# A minibinder against sigma-24

A tyrosine sits on one of the target's helices, offering a ring to lean on and a hydroxyl for hydrogen bonding, with hydrophobic and charged side chains nearby. The target is the sigma-24 subunit of RNA polymerase (ECF subfamily), and the binder is an 84-residue helical miniprotein. All structures and binding effects here come from computation rather than measurement.

Target: MEKDKFISVVKDYQNLIYKICCSYCSDAENRKDLQQEILIQLWNSFSKFDGRAQLSTWIYRIALNTAITFYRNDSKHSNKKVSIDAAIISLSDFEYVPEQDENIAMLYQFIEKLNEMDKALILLYLDDNKQKDMAEILGISETNVATKISRIKKFLKEQFSNN

Starting binder: SLAAAAALLILGKFEMDENGEDPDAFAARVESAYRPFLRRYYEEYGYYGYYGYYEEEEEELREFRPLLNAFVRILRRQYRRRRQ

Structure prediction before any mutation:
């Protein structure tokens, strides 16, 4: 019952979870491991989700924090001890994405060169989140978001202007 | 190069949102910006010979266009949601 509701929510947001995994992991094995870790963290906090925040905000918050931790501690994630229901773990199998989505995965590979917070900012921005929502999701001020975006723009201009 | 293409797409979206541009206008603007960049590069570092120069530029544009189209599809979806 609670499990069935969780499965429905995760299925609705599979594309969002996939984009985050692609941005933080370049190889398929690490992406699957990250996705499983995201599912575990989402499940563990599902009973605490009270519906006051949007589902997308809650998923972003959990998934991005999990991805950042996973990215920093890649050699340490092998210490997973959590047993999880087989039906929930089966959600880690992403459906095939269209060719255009595979082309966009190359964009995520470029984003990999940004630090973990800047990756999160760009992912949220490309998913059409406003700066206020970015600030809420990341737990930083709107001013801090604006400053970081300005720095990212400068970095991107340097990459394009390879003179 | 992928880095230049990615940077151009992301910077282009920042401008699109600031100016209220629609996704089709975005696509035209961004593609037109990428072509002069490639032309300048091959004029400075390109090989002698007519066929090599144009083939290299056109190959880079061929590689960019699927990425641009995929990105524009995402932008069109977002644009439709905003209008609903």
């Amino acid at each position: 019952m609670e499990k069935d509701k969780f499965i429905s929510v995760v299925k609705d947001y599979q594309n969002l979870i996939y984009k985050i995994c692609c941005s933080y992991c370049s190889d398929a094995e690490n992406r699957k491991d990250l996705q499983q870790e995201i599912l575990i963290q989402l499940w563990n906090s599902f009973s605490k989700f009270d519906g006051r925040a949007q589902l997308s905000t809650w998923i972003y918050r959990i998934a991005l924090n999990t991805a950042i931790t996973f990215y920093r501690n890649d050699s340490k994630h092998s210490n997973k001890k959590v047993s999880i229901d087989a039906a929930i773990i089966s959600l880690s199998d992403f459906e095939y994405v269209p060719e255009q989505d595979e082309n966009i995965a190359m964009l995520y590979q470029f984003i990999e060169k940004l630090n973990e917070m800047d990756k999160a900012l760009i992912l949220l921005y490309l998913d059409d989140n406003k700066q206020k929502d970015m600030a809420e999701i990341l737990g930083i001020s709107e001013t801090n978001v604006a400053t970081k975006i300005s720095r990212i723009k400068k970095f991107l201009k340097e990459q394009f202007s390879n003179n | 190069s992928l880095a230049a293409a990615a940077a151009l797409l992301i910077l282009g979206k920042f401008e699109m949102d600031e100016n209220g541009e629609d996704p089709d206008a975005f696509a035209a603007r961004v593609e037109s910006a990428y072509r002069p960049f490639l032309r300048r590069y091959y004029e400075e570092y390109g090989y002698y010979g007519y066929y090599g120069y144009y083939e290299e530029e056109e190959e880079e544009l061929r590689e960019f266009r699927p990425l641009l189209n995929a990105f524009v599809r995402i932008l069109r979806r977002q644009y439709r949601r905003r209008r609903q």

The tyrosine is the target's Tyr125. Every edit is made in the binder, and each design is compared with the parent, the leading sequence at that point.

## Helix 1 and the surface around Tyr125

Suppose someone swaps in p.Phe14Ile and p.Gln78Asn. Would that be an upgrade for binding? Prediction: no, a downgrade.

The binder's Phe14, in helix 1, lies against the target's Ile122, Tyr125, Ile149 and Lys153. Isoleucine no longer reaches Ile122, and backbone hydrogen bonds from binder positions 13 and 14 to Tyr125 disappear. In helix 3, the shorter Asn78 loses glutamine's hydrogen bond to the backbone of target Leu126. Either edit could be responsible, and the starting binder stays the parent.

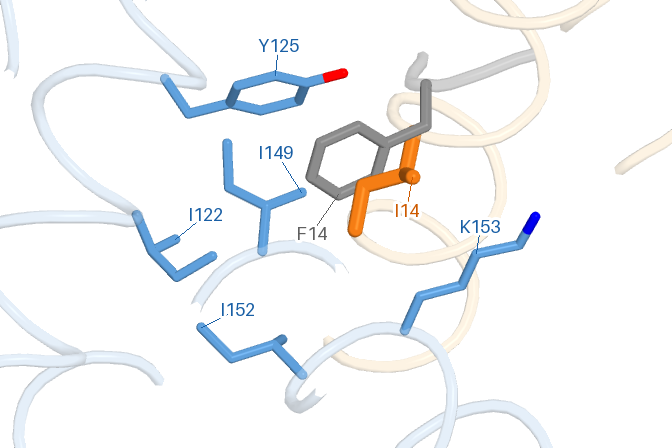
The p.Phe14Ile edit near Ile122, Tyr125, Ile149 and Lys153, with the old side chain gray, the new one orange and target residues blue. Only one of the repeated predictions is pictured each time, with dashes for its possible hydrogen bonds; the text goes by what most predictions agree on, which may be fewer bonds.

With p.Leu11Asn and p.Phe14Tyr, does the binder still hold onto the target as well? Prediction: no, it holds on far less well.

The binder's Leu11 normally covers the target's Leu156 and the stems of Lys153 and Lys157. The variant has no reliable placement, but both edits bring polar groups to a greasy surface, where shedding water is probably costly.

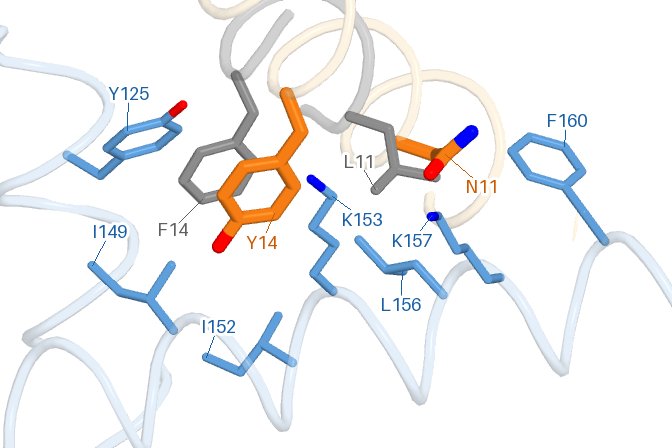
The p.Leu11Asn and p.Phe14Tyr edits with target Tyr125, Ile149, Lys153 and Leu156.

Are p.Glu18Trp and p.Arg73Ser tolerated without loss of affinity? Prediction: no, much affinity is lost.

In the parent, Glu18 forms a salt bridge with target Lys153, while Arg73 only grazes target Asp101. Both charges go and a bulky ring arrives, but the resulting complex is too uncertain to show which matters.

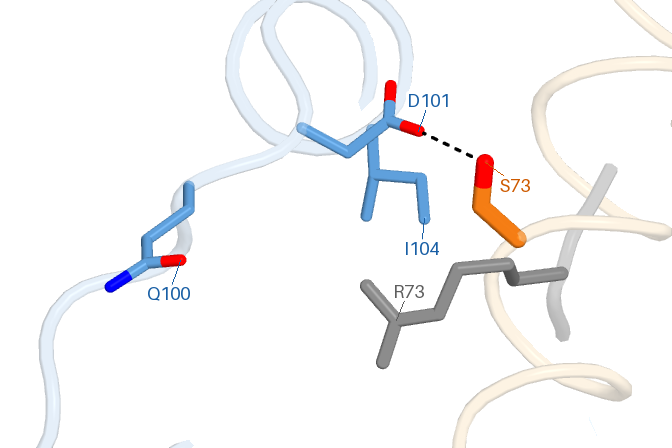
The p.Arg73Ser edit beside target Gln100, Asp101 and Ile104.

Would p.Ile10Trp with p.Phe14Ile be a gain or a loss for binding? Prediction: a loss.

The binder's Ile10 nestles among the target's Leu107, Phe110, Ile122, Leu126 and Leu156. Tryptophan reaches target Ile111 but gives up Ile122, while Ile14 misses both Ile122 and Ile149. The backbone bonds to Tyr125 vanish again, suggesting that helix 1 sits less snugly.

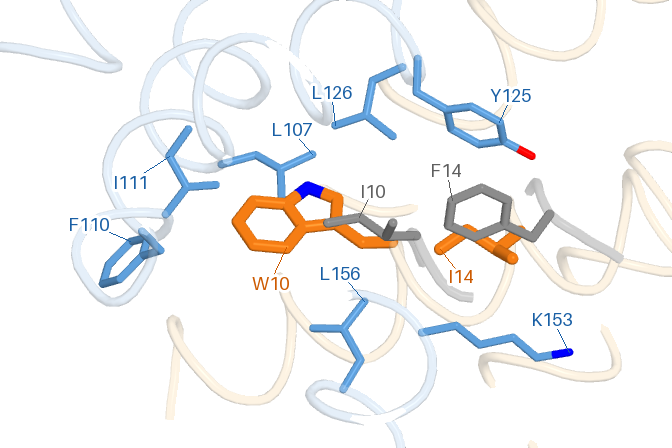
The p.Ile10Trp and p.Phe14Ile edits with target Leu107, Phe110, Ile111 and Tyr125.

Is p.Ile10Pro with p.Arg40Leu a gain-of-affinity pair? Prediction: no, it sharply reduces affinity.

No dependable complex emerges. The binder's Arg40, in helix 2, only brushes target Asn163, so proline is the likelier cause: it lacks the backbone NH a helix needs and replaces a well-buried side chain.

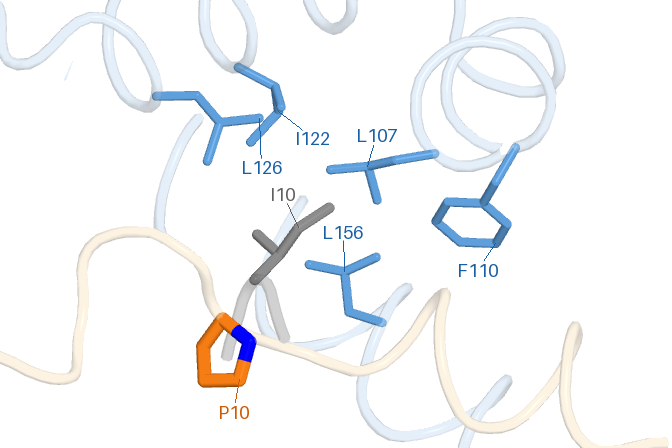
The p.Ile10Pro edit, laid onto the parent's pose, among target Leu107, Phe110, Ile122, Leu126 and Leu156.

## Helix 3 and the hydrophobic patch beside it

Suppose p.Pro66Tyr and p.Gln78Phe go in. Is that an upgrade? Prediction: no, a large downgrade.

The binder's Tyr66 makes fuller contact with target Asn103 than proline does. Phe78, however, cannot hydrogen-bond to the target's Leu126 backbone and sets a nonpolar ring against Asp127 and Asp128, plausibly a poor exchange.

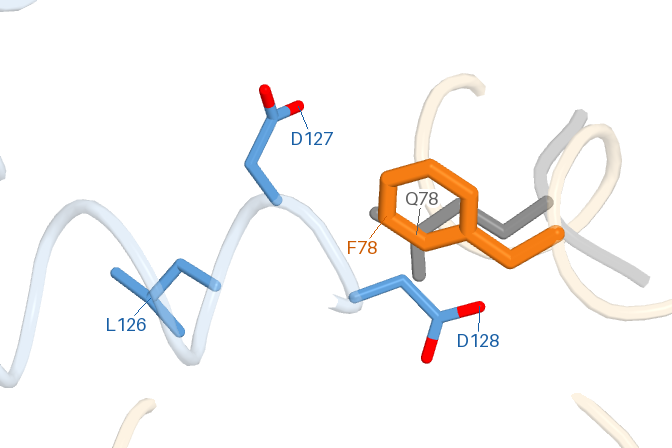
The p.Gln78Phe edit beside target Leu126, Asp127 and Asp128.

Does the variant with p.Ala7Gly and p.Arg40Leu hold on as well as its parent? Prediction: yes, about as well.

Like alanine, the binder's Gly7 only skims target Phe110, Leu156 and Phe160, and Leu40 stays peripheral. This tolerance of Leu40 supports blaming proline for the earlier loss. With no advantage gained, the parent stays.

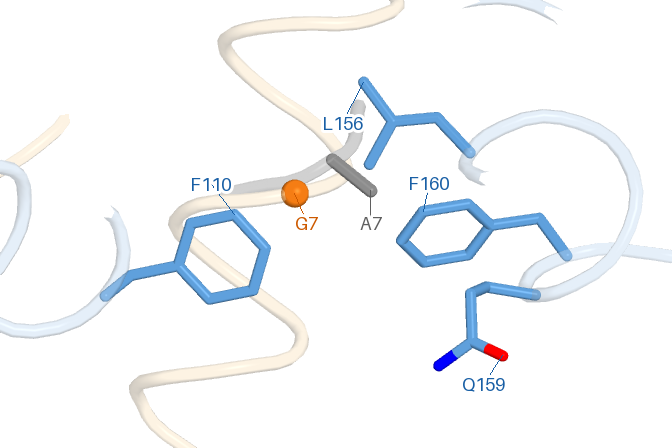
The p.Ala7Gly edit facing target Phe110, Leu156, Gln159 and Phe160.

Is affinity preserved with p.Ile10Leu and p.Gln78Arg? Prediction: no, it falls steeply.

Leu10 touches the same target residues as isoleucine. Arg78 keeps the backbone hydrogen bond and adds salt bridges to target Asp127 and Asp128. It also approaches the positive Lys19 of the target, and binder Lys13 loses touch with Leu126. Repulsion or a subtly poorer fit may contribute, but the contacts hardly explain so large a drop.

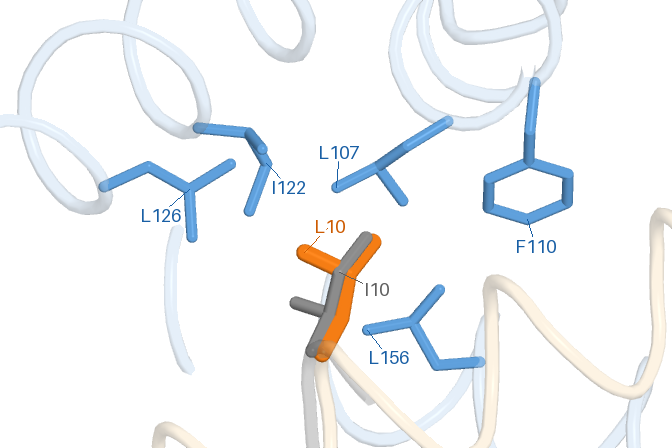
The p.Ile10Leu edit among target Leu107, Phe110, Ile122, Leu126 and Leu156.

Would p.Glu18Trp with p.Pro66Asp be a gain or a loss? Prediction: a large loss.

Tryptophan again removes the salt bridge to target Lys153, and aspartate puts a charge near target Asn103. The binder's position is again unresolved. The shared Trp18 is a suspect, though it is never tested alone.

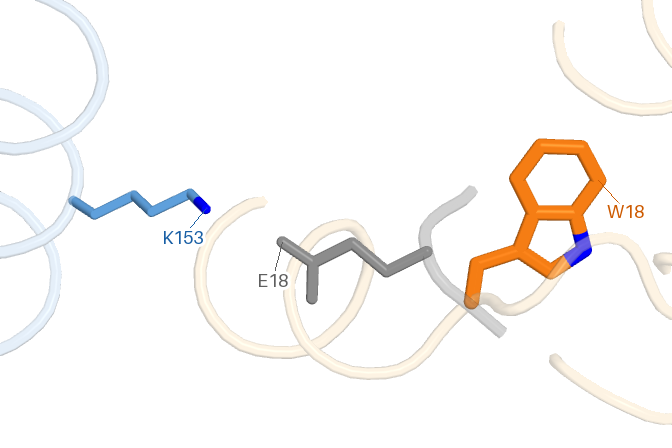
The p.Glu18Trp edit, laid onto the parent's pose, beside target Lys153.

Do p.Pro66Arg and p.Ala70Ser make a gain-of-affinity pair? Prediction: yes, affinity improves.

The binder's Ala70 simply rests on target Ile104. Serine keeps that contact and hydrogen-bonds to Asp101 and Asn103, so a small hydroxyl seems to suit this polar rim. Arg66 stays marginal, although removing proline may help the helix. This design becomes the parent, carrying both edits forward.

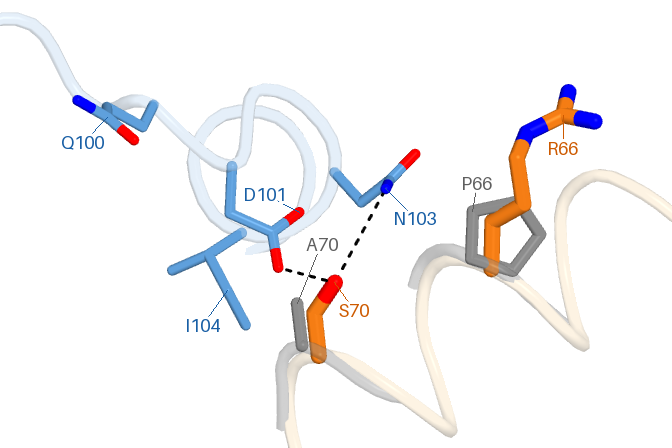
The p.Pro66Arg and p.Ala70Ser edits near target Asp101, Asn103 and Ile104.

## Aromatic contacts and the charged rim

Suppose someone tries p.Lys13Glu and p.Phe71Tyr. Would binding get an upgrade? Prediction: no, a severe downgrade.

In the parent, Lys13 lies along target Tyr125, and Phe71 covers target Ile104, Leu107 and Leu126. The variant cannot be placed with confidence. Glutamate may be repelled by the nearby target Asp128, and tyrosine may bury an unpaired hydroxyl.

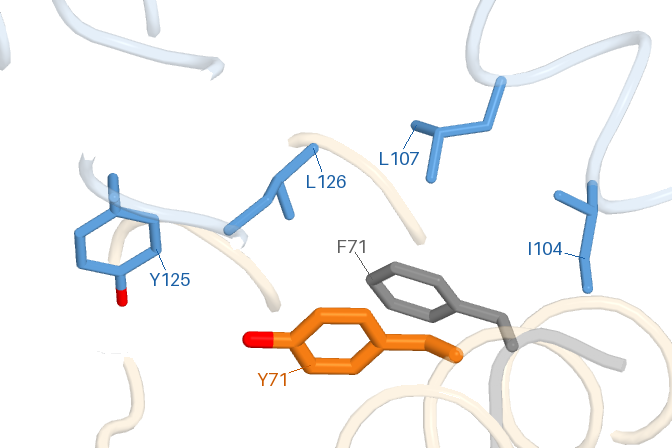
The p.Phe71Tyr edit with target Ile104, Leu107, Tyr125 and Leu126.

With p.Ser70Gly and p.Gln78Tyr, is the hold on the target as good? Prediction: no, it is weaker.

Glycine forfeits serine's hydrogen bonds, and Tyr78 trades the bond to the target's Leu126 backbone for one to Asp127. Binder Phe14 also slips off Ile122, and Leu67 off Asn103. The new bond apparently cannot offset these losses.

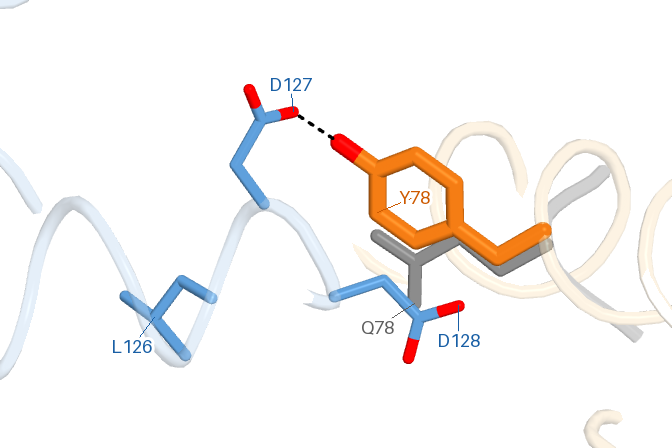
The p.Gln78Tyr edit beside target Leu126, Asp127 and Asp128.

Are p.Phe14Asn and p.Arg82Phe tolerated? Prediction: no, affinity drops greatly.

Asparagine removes the ring that fills the space beside target Tyr125, while Phe82 cannot keep arginine's salt bridge to target Asp128. No trustworthy arrangement remains to separate the two effects.

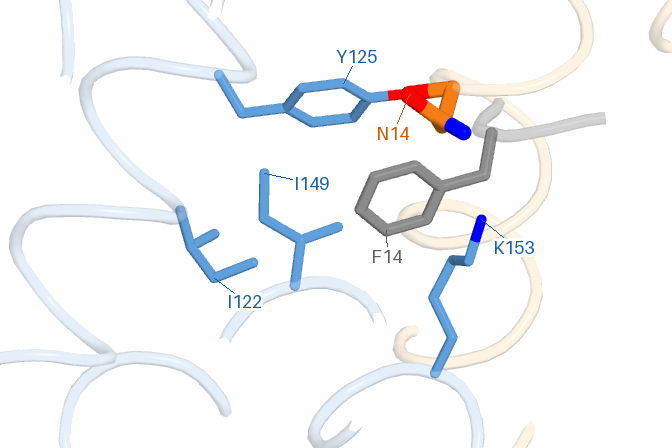
The p.Phe14Asn edit with target Ile122, Tyr125, Ile149 and Lys153.

Is p.Glu18Arg with p.Phe71His a gain or a loss for binding? Prediction: a heavy loss.

Arg18 brings a positive charge toward target Lys153, and His71 offers a smaller, polar ring to Ile104, Leu107 and Leu126. Either could be unfavorable, and the modelled complex is too doubtful to decide.

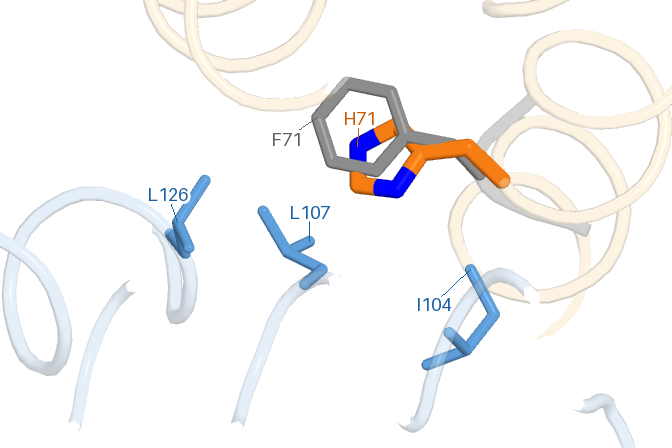
The p.Phe71His edit facing target Ile104, Leu107 and Leu126.

Do p.Glu18Gln and p.Arg66Asn bring a gain of affinity? Prediction: no, affinity is essentially unchanged.

Gln18 has no lasting target contact, Asn66 remains marginal, and binder Ile10 loses touch with Leu107. The salt bridge to target Lys153 thus looks dispensable, so any harm from Trp18 or Arg18 more likely reflects bulk or charge. Arg66 also looks replaceable, pointing toward Ser70 or the removal of proline for the earlier gain. The parent is kept.

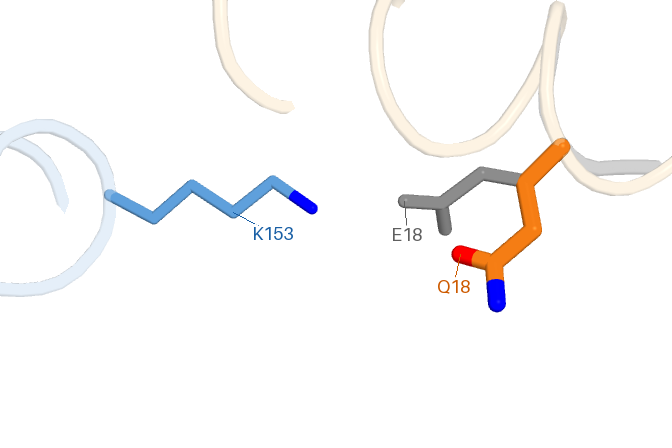
The p.Glu18Gln edit beside target Lys153.

Suppose p.Pro36Arg joins p.Gln78Arg. Would that be an upgrade? Prediction: no, a downgrade.

Binder position 36 has no persistent target contact either way. Arg78 keeps the backbone bond and pairs with target Asp127, while binder Lys13 again loses Leu126. Arginine may disturb its neighbors, but the contacts give no firm explanation.

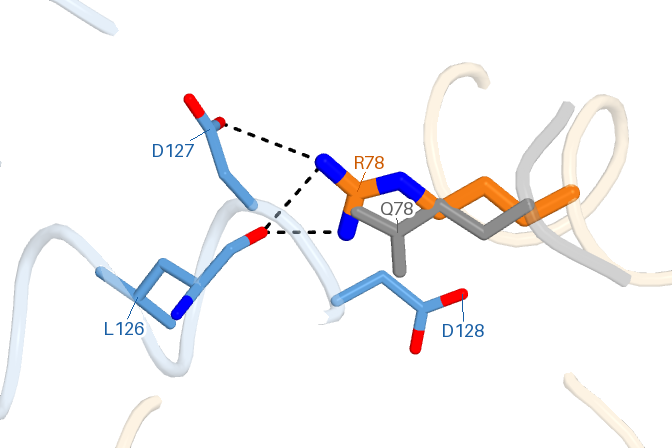
The p.Gln78Arg edit beside target Leu126, Asp127 and Asp128.

## The flanks near Phe160 and Met106

Does the variant with p.Ala7Leu and p.Gln78Asn hold on as well as before? Prediction: no, less well.

Leu7 extends alanine's contact with target Leu156 to Phe110, Gln159 and Phe160, and Asn78 bonds to Asp128 instead of the Leu126 backbone. Binder Lys13 and Phe14 lose their backbone bonds to Tyr125. Leucine may wedge helix 1 outward, though the same bonds also disappear in the other Asn78 design.

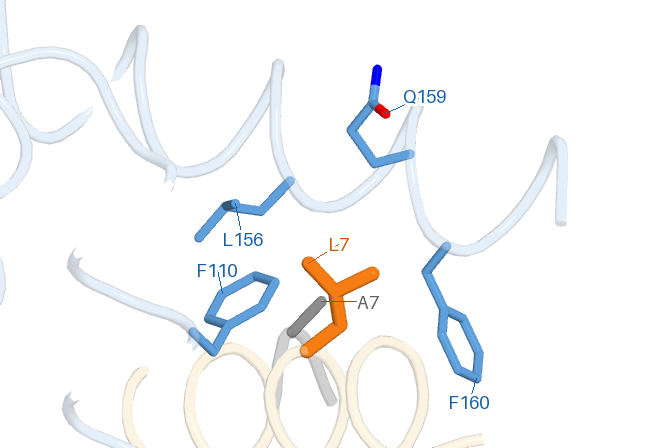
The p.Ala7Leu edit facing target Phe110, Leu156, Gln159 and Phe160.

Are p.Phe37His and p.Leu67Met tolerated without loss of affinity? Prediction: yes, and affinity even improves.

His37 keeps phenylalanine's contact with target Phe160. Met67 stays against Asn103 and exchanges Ile104 for Met106 and Leu107, perhaps because its flexible chain follows that surface better. The binder's Ser1, Ala3 and Ala4 also engage target Asn163. The credit cannot be divided, and both edits are kept.

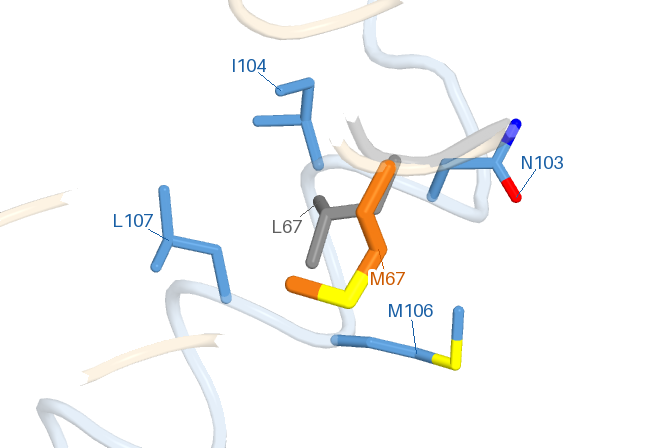
The p.Leu67Met edit with target Asn103, Ile104, Met106 and Leu107.

## What the site asks of a binder

The best design overall carries p.Phe37His, p.Pro66Arg, p.Leu67Met and p.Ala70Ser. It has a confidently modelled interface and is predicted to bind far better than the start.

Final binder: SLAAAAALLILGKFEMDENGEDPDAFAARVESAYRPHLRRYYEEYGYYGYYGYYEEEEEELREFRRMLNSFVRILRRQYRRRRQ

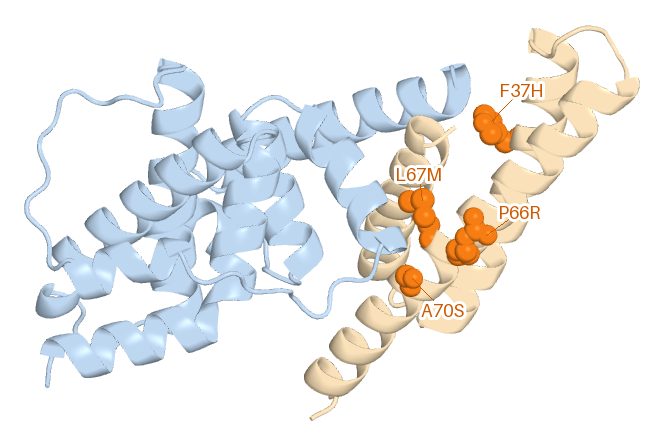
The whole final complex, with the target pale blue, the binder pale orange and side chains that differ from the start as orange spheres.

Because the edits come in pairs, lessons about single positions are inferences. The predictions favor keeping a hydrophobic core of binder Ile10, Leu11, Phe14 and Phe71, with backbone hydrogen bonds from positions 13 and 14 to target Tyr125. Around it they favor a small residue at 7, glutamine at 78 to reach the target's Leu126 backbone, and serine at 70 for target Asp101 and Asn103. Met67 and His37 are favored together, and Arg82 is worth retaining opposite target Asp128.

Binder positions 40 and 66 allow some variation, and 18 accepts glutamate or glutamine. The predictions disfavor polar groups or proline in the core, tryptophan at 10 or 18, charge reversals at 13 or 18, and every replacement tried for Gln78, even one that adds salt bridges.